Side-chain preferences of a nanobody against an Acinetobacter SinR family protein

This site on an Acinetobacter SinR family protein mixes an exposed strand edge with tryptophans and lysines from nearby strands and helices. A binder must cover greasy surface while satisfying backbone polar groups and flexible charges. All structures here are computed, and every binding outcome comes from prediction, not measurement.

Target sequence: MAVYSISYDLYKEGQSYEALIKELKSFDSWCHLMKSYWLISTPKSADEIYEKLNKHLDKNDHVLVLQASKDFRGWLSLKGCDWIQEHI

Starting nanobody: QVQLQESGGGLVQAGGSLRLSCAASGQTYRVNVMGWFRQAPGKEREFVALIDSLDDDIYYADSVQGRFTISRDNAETTVYLQMNSLKPEDTAVYYCAADAVLDEDLLDSFDYWGQGTQVTVSS

Folding the sequences together gives this model.
């Protein structure tokens, strides 16, 4: 199991955005921290995660999947901090 | 701190409709999840509906699906519950609840709660 951060910048919203959100919520453990920033916990690789997300995106959209490490710092809600500490 | 104030409760006949409102005040910019729970006398508090303002995703309890509609205003400081086709078993105190973020544990403890508003559905 590893924690991944997922960031995206979508050129347009609509049904493609709705499908992306549904895909993100299909992972067993997830937290929607900010508008376009999620954390997930999964045994999948970054490449496998990307492939699941990319089928909902077009060429104008940007997405990054980056494995999180235990060395984090931020100004977050307590619930967001608790999720990170529980899964990372 | 976030304060939640419910309104719109009352007495209604079975088959009728009622609209609840919940206004949030204080540090509302840190609250992205709002929803409704209810508690009937002698029962545990149960989930009714929630909305995540970050993605506009909405969840309903099975017992209210198709009859109740949750929504929010554009400023995302007020959440509404439109209750249609009301039944006597919908009689409860309805509580507004709010949280900072949503995770996979949708029905986990919420950080902020209102004082509740009574809904009574007569036969």
């Amino acid at each position: 199991m590893a924690v991944y951060s997922i960031s995206y910048d979508l050129y347009k919203e609509g049904q493609s955005y709705e499908a992306l959100i549904k895909e993100l919520k299909s992972f067993d453990s997830w937290c929607h921290l900010m508008k376009s920033y999620w954390l997930i916990s999964t045994p999948k690789s970054a490449d496998e995660i990307y492939e699941k997300l990319n089928k909902h995106l077009d060429k104008n959209d940007h997405v990054l999947v980056l494995q999180a490490s235990k060395d984090f710092r931020g100004w977050l809600s307590l619930k967001g901090c608790d999720w990170i500490q529980e899964h990372i | 701190q976030v304060q939640l104030q419910e309104s719109g409760g009352g007495l209604v006949q079975a088959g009728g409709s009622l609209r609840l409102s919940c206004a949030a005040s204080g540090q509302t910019y840190r609250v992205n999840v709002m929803g409704w729970f209810r508690q009937a006398p002698g029962k545990e508090r149960e989930f009714v509906a929630l909305i995540d303002s970050l993605d506009d995703d909405i969840y309903y309890a099975d017992s209210v699906q198709g009859r109740f509609t949750i929504s929010r205003d554009n400023a995302e400081t007020t959440v509404y519950l439109q209750m249609n086709s009301l039944k006597p078993e919908d009689t409860a105190v309805y509580y507004c609840a709010a949280d900072a973020v949503l995770d996979e544990d949708l029905l986990d403890s919420f950080d902020y709660w209102g004082q509740g508003t009574q809904v009574t559905v007569s036969s």

Numbering is sequential along each chain, not an antibody scheme, and all mutations are in the nanobody. Initially, its CDR3 loop pairs with the backbone of target Trp30 and His32 and reaches Lys79, while CDR2 meets target Lys25 and the stretch around His32.

Round 1 combines Val31Asp in CDR1 with Glu104Arg in CDR3 and is predicted to be deleterious. Val31 has no steady contact, whereas Glu104 hydrogen-bonds to target Trp83 and the Trp30 backbone. The variant has no reliable pose, so neither charge change can be singled out.

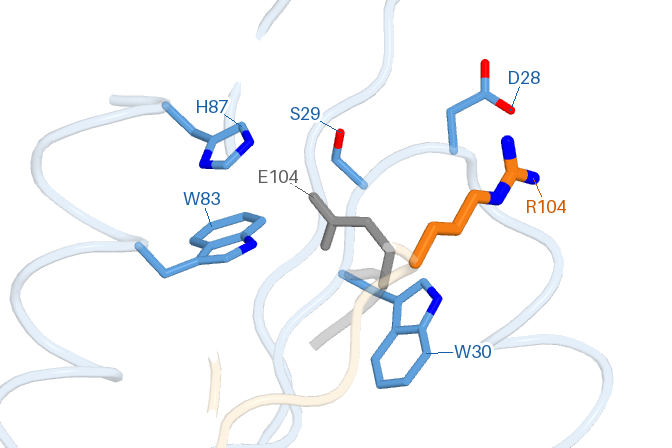
Glu104Arg, overlaid on the earlier pose near target Trp30 and Trp83, with the old side chain gray, the new one orange and target residues blue. Only one of the repeated predictions is pictured each time, with dashes for its possible hydrogen bonds; a bond that most other predictions lack is treated as absent in the text.

In round 2, Asp52Leu and Leu54Arg in CDR2 are also predicted to be deleterious. Asp52 grazes target His32, and Leu54 rests on His32, Met34 and Lys35. No dependable pose emerges, perhaps because arginine brings positive charge close to that lysine.

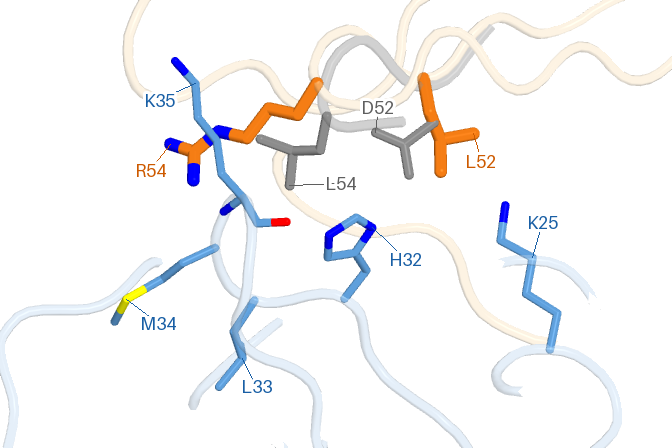
Leu54Arg and Asp52Leu, overlaid on the earlier pose near target His32, Met34 and Lys35.

Round 3 pairs Leu54Met with Asp103Tyr, a combination predicted to be beneficial, and becomes the running best. Methionine keeps leucine's partners. Tyr103 retains target Cys31 and Trp83 and adds Lys79, whose aliphatic stem plausibly suits a ring. Elsewhere, binder Asp52 gains a hydrogen bond to target His32, while Asp99 loses its salt bridge to target Lys79.

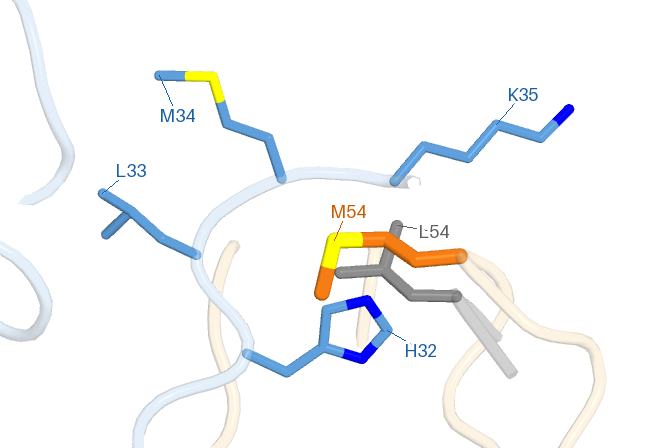
Leu54Met beside target His32, Met34 and Lys35.

Met54Leu with Leu102Phe, in round 4, is predicted to be strongly deleterious. Met54 covers target His32, Met34 and Lys35, and Leu102 lies against target Trp30 while pairing with the His32 backbone. Both replacements remain hydrophobic, and the contacts do not explain why the pose becomes uncertain.

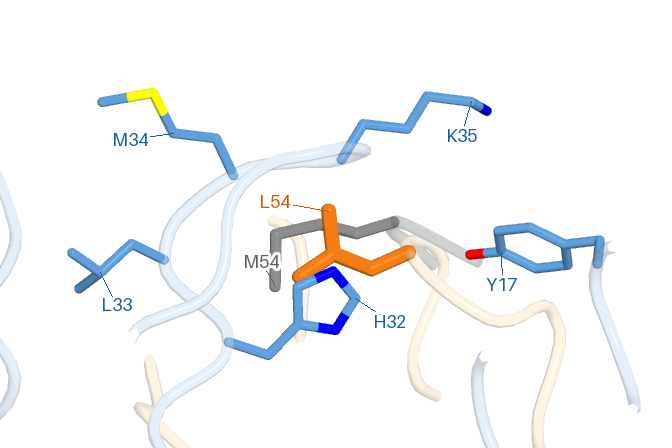
Met54Leu near target His32, Met34 and Lys35.

Round 5 introduces Asp57Phe, Ala100Thr and Leu102Phe, together predicted to be beneficial. Position 57 trades a salt bridge with target Lys25 for hydrophobic contact with Ile21. Thr100 hydrogen-bonds to target Ser77, which alanine only brushes, and Phe102 preserves leucine's contacts. Binder Asp99 regains its salt bridge. All three mutations carry forward, their separate contributions unresolved.

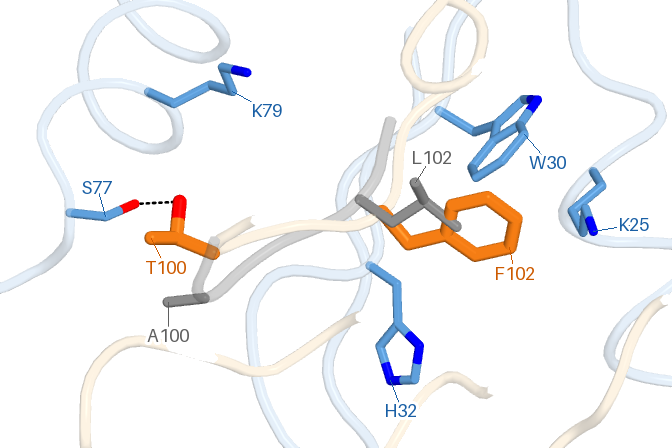
Leu102Phe and Ala100Thr with target Trp30, His32 and Ser77.

For round 6, Asp52His plus Glu104Met is predicted to be strongly deleterious. The mutations remove carboxylates that hydrogen-bond to target His32 and to Ser29 and Trp83, respectively. Losing these polar anchors may be why no credible pose remains.

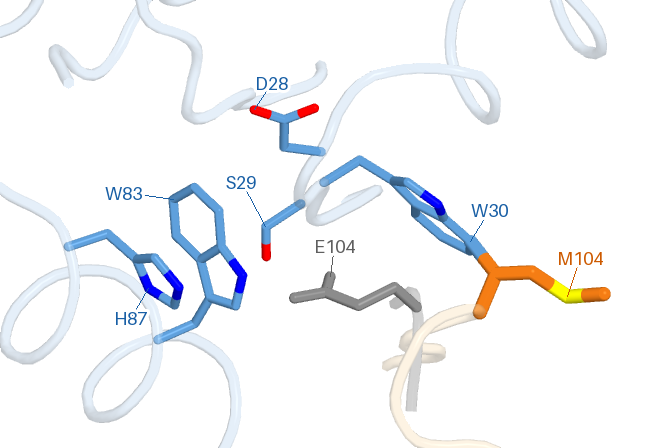
Glu104Met near target Ser29, Trp30 and Trp83.

Thr100Val and Tyr103Phe are predicted to be deleterious in round 7. Each removes a hydroxyl. Val100 still touches target Ser77 but cannot hydrogen-bond to it, and Phe103 keeps target Cys31 and Trp83 but leaves Lys79. Binder Asp99 also loses that lysine, suggesting that one or both hydroxyls help position the loop.

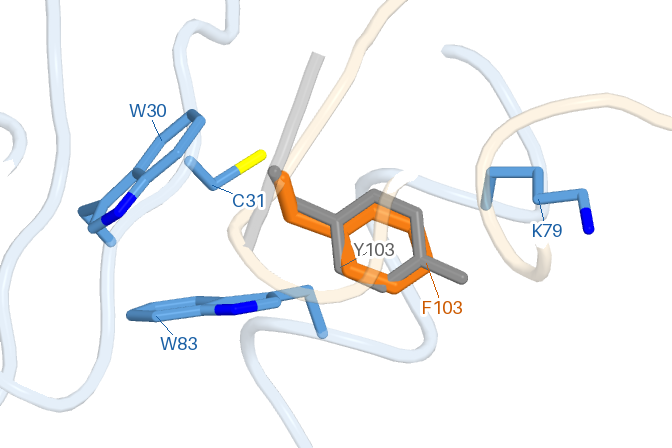
Tyr103Phe among target Cys31, Lys79 and Trp83.

Round 8, Ser53Phe with Met54Leu, is predicted to be beneficial and gives the new running best. Position 53 has no steady contact before or after, and leucine covers target His32, Leu33 and Met34 as methionine now does, leaving the gain unexplained. Leu54 and Phe102 coexist here, so their poor showing in round 4 appears to depend on context.

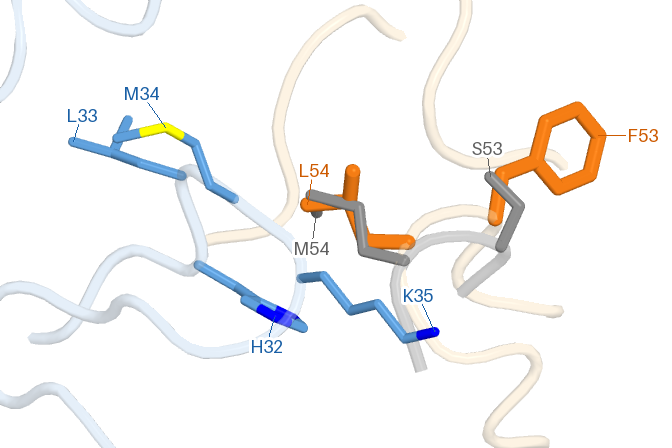
Met54Leu and Ser53Phe, with target His32, Leu33 and Met34.

In round 9, Asp99Ser and Glu104Pro are predicted to be strongly deleterious, with no reliable pose. Serine cannot reproduce the salt bridge to target Lys79. Proline lacks both the carboxylate and the backbone NH, which probably disrupts pairing with target Trp30.

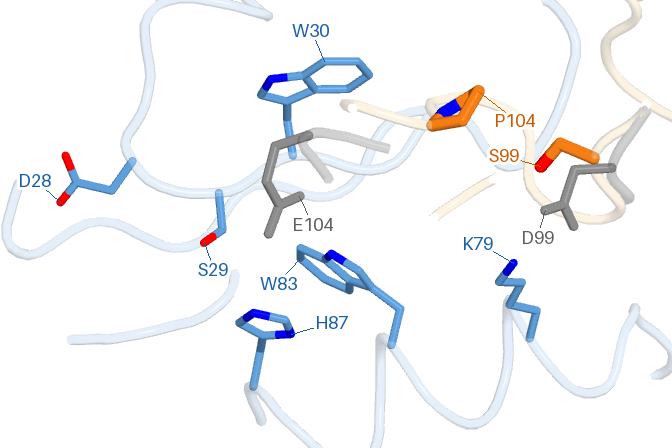
Glu104Pro and Asp99Ser, overlaid on the earlier pose near target Trp30, Lys79 and Trp83.

Round 10 makes Arg30Ser and Ser109Glu, which are predicted to be beneficial and are both kept. Neither residue at binder position 30 holds a steady contact in this background, and Glu109 keeps serine's backbone hydrogen bond to target Lys79. A more negative binder may suit this lysine-bearing surface, though no new contact demonstrates it.

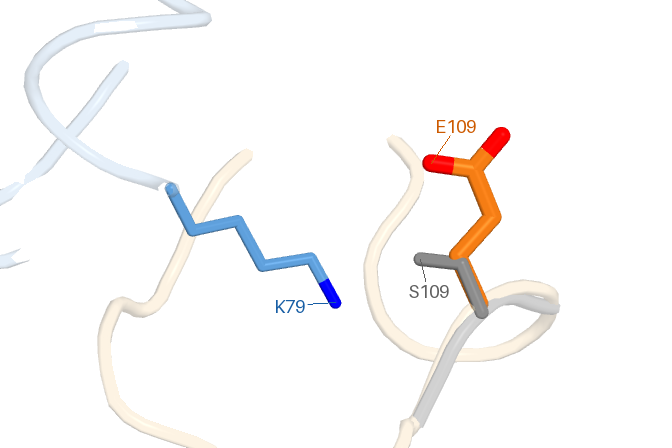
Ser109Glu beside target Lys79.

The combination of Leu54Ile, Tyr59Phe and Glu104Gln in round 11 is predicted to be strongly deleterious. It alters branching against target His32, Leu33 and Met34, removes a hydroxyl near Lys25, and neutralizes the partner of Ser29 and Trp83. Each change is conservative, yet together they leave the pose unresolved.

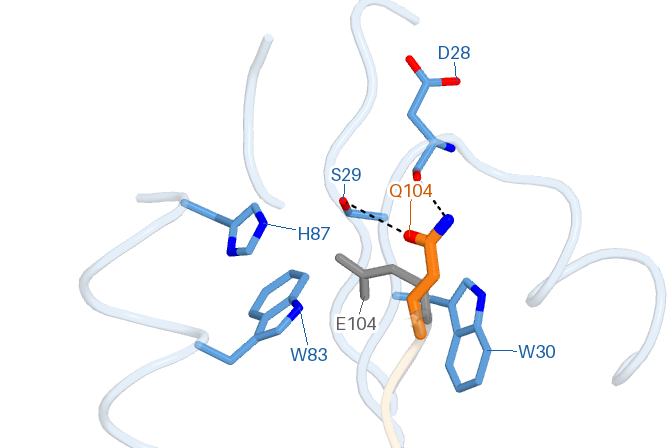
Glu104Gln near target Ser29, Trp30 and Trp83.

Round 12 joins Tyr103Ser to Glu104Arg and is predicted to be deleterious. Serine keeps target Cys31 but gives up packing on Lys79 and Trp83. Arg104 preserves backbone pairing with target Trp30 and reaches the Asp28 backbone, but loses glutamate's side-chain bonds to Ser29 and Trp83. Arginine can thus be accommodated, although the new contact apparently does not offset the losses.

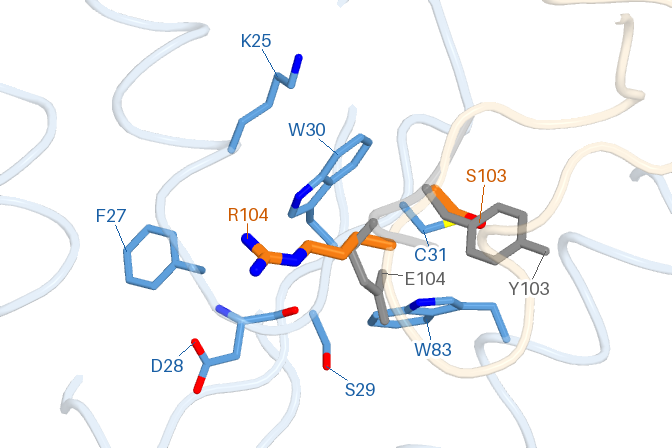
Glu104Arg and Tyr103Ser with target Asp28, Trp30, Cys31 and Trp83.

Leu54Met, Phe57Tyr and Tyr103His, in round 13, are predicted to be strongly deleterious. Each sheds a target partner: Leu33 for position 54, Tyr17 for 57 and Lys79 for 103. Thinner packing across both loops is a plausible cause.

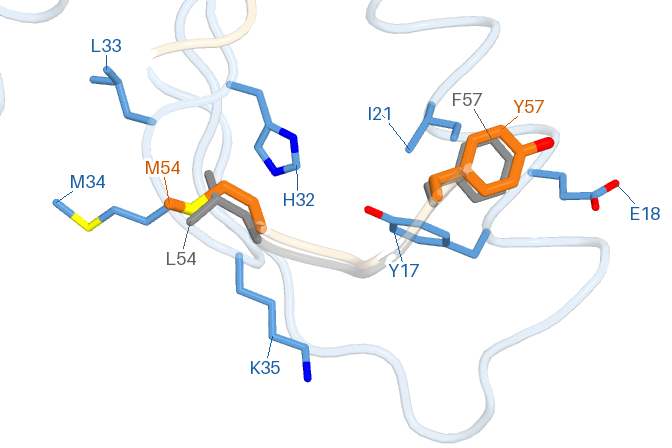
Leu54Met and Phe57Tyr with target Tyr17, Ile21, His32 and Leu33.

Round 14 combines Phe57Asp with Tyr103Ser and is likewise predicted to be strongly deleterious. Phe57 lies across target Tyr17, Glu18 and Ile21, whereas aspartate only grazes Ile21 and Lys25. Ser103 again holds just target Cys31. Removing both rings probably uncovers too much nonpolar surface.

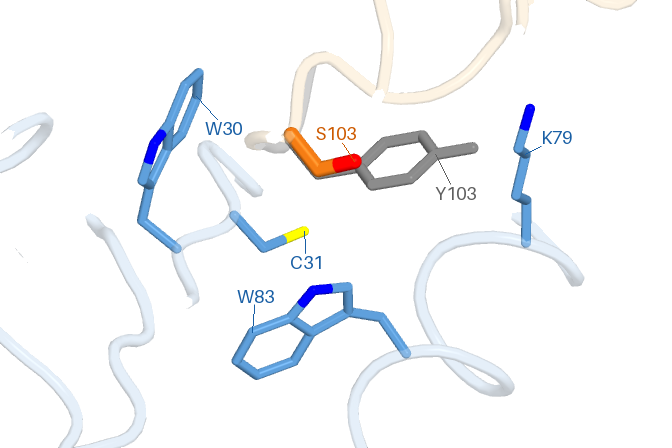
Tyr103Ser near target Cys31, Lys79 and Trp83.

In round 15, Phe57Asn, Thr100His and Glu104Tyr are predicted to be strongly deleterious. They remove the ring on target Ile21, add bulk beside Ser77 and replace the carboxylate bonded to Ser29 and Trp83. Without a trustworthy pose, their effects cannot be separated.

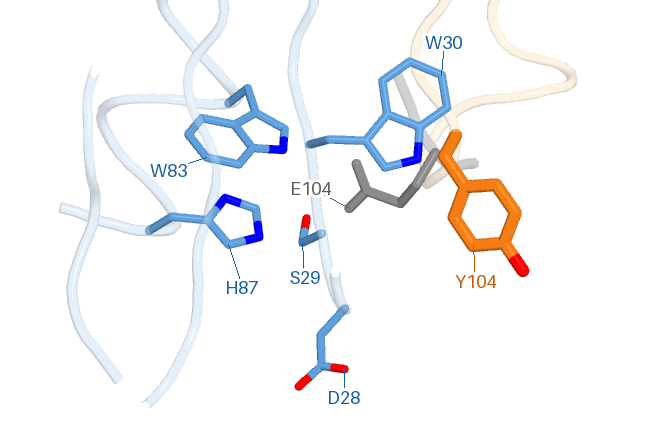
Glu104Tyr near target Ser29, Trp30 and Trp83.

Asp55Glu with Asp111Gly, in round 16, is predicted to be deleterious. The longer Glu55 keeps a hydrogen bond to target Tyr17 and adds bonds to Tyr8, His32 and Ser36. Gly111, however, forfeits a salt bridge to target Lys79, and binder Tyr103 slips off the same lysine. These losses may outweigh the richer network.

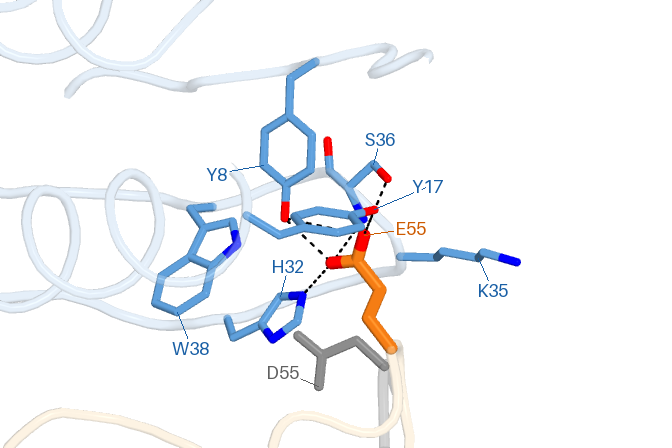
Asp55Glu among target Tyr8, Tyr17, His32 and Ser36.

The round 10 design is the overall best, with a confidently modelled interface and far better predicted binding than the start. It carries Arg30Ser, Ser53Phe, Asp57Phe, Ala100Thr, Leu102Phe, Asp103Tyr and Ser109Glu.

Final nanobody: QVQLQESGGGLVQAGGSLRLSCAASGQTYSVNVMGWFRQAPGKEREFVALIDFLDDFIYYADSVQGRFTISRDNAETTVYLQMNSLKPEDTAVYYCAADTVFYEDLLDEFDYWGQGTQVTVSS

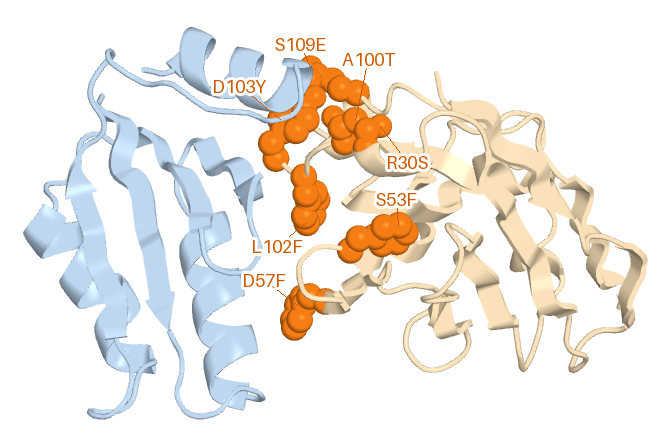
The final complex, with the target pale blue, the binder pale orange and side chains that differ from the start as orange spheres.

The predictions favor a CDR3 that pairs with the target strand through binder positions 102 and 104. Phe102 covers target Trp30, Glu104 hydrogen-bonds to target Ser29 and Trp83, and Tyr103 spans target Cys31, Lys79 and Trp83. Small, polar Thr100 suits target Ser77, while binder Asp99, Asp111 and the Glu109 backbone engage target Lys79. In CDR2, they favor Phe57 on the helix around target Ile21, leucine or, depending on context, methionine at 54, and aspartates at 52 and 55 bonding to target His32 and Tyr17.

They disfavor replacing Glu104 or Tyr103, putting small polar residues at 57, and removing acids near target Lys79. Because every round changes several residues, these preferences are inferred from combinations rather than isolated effects.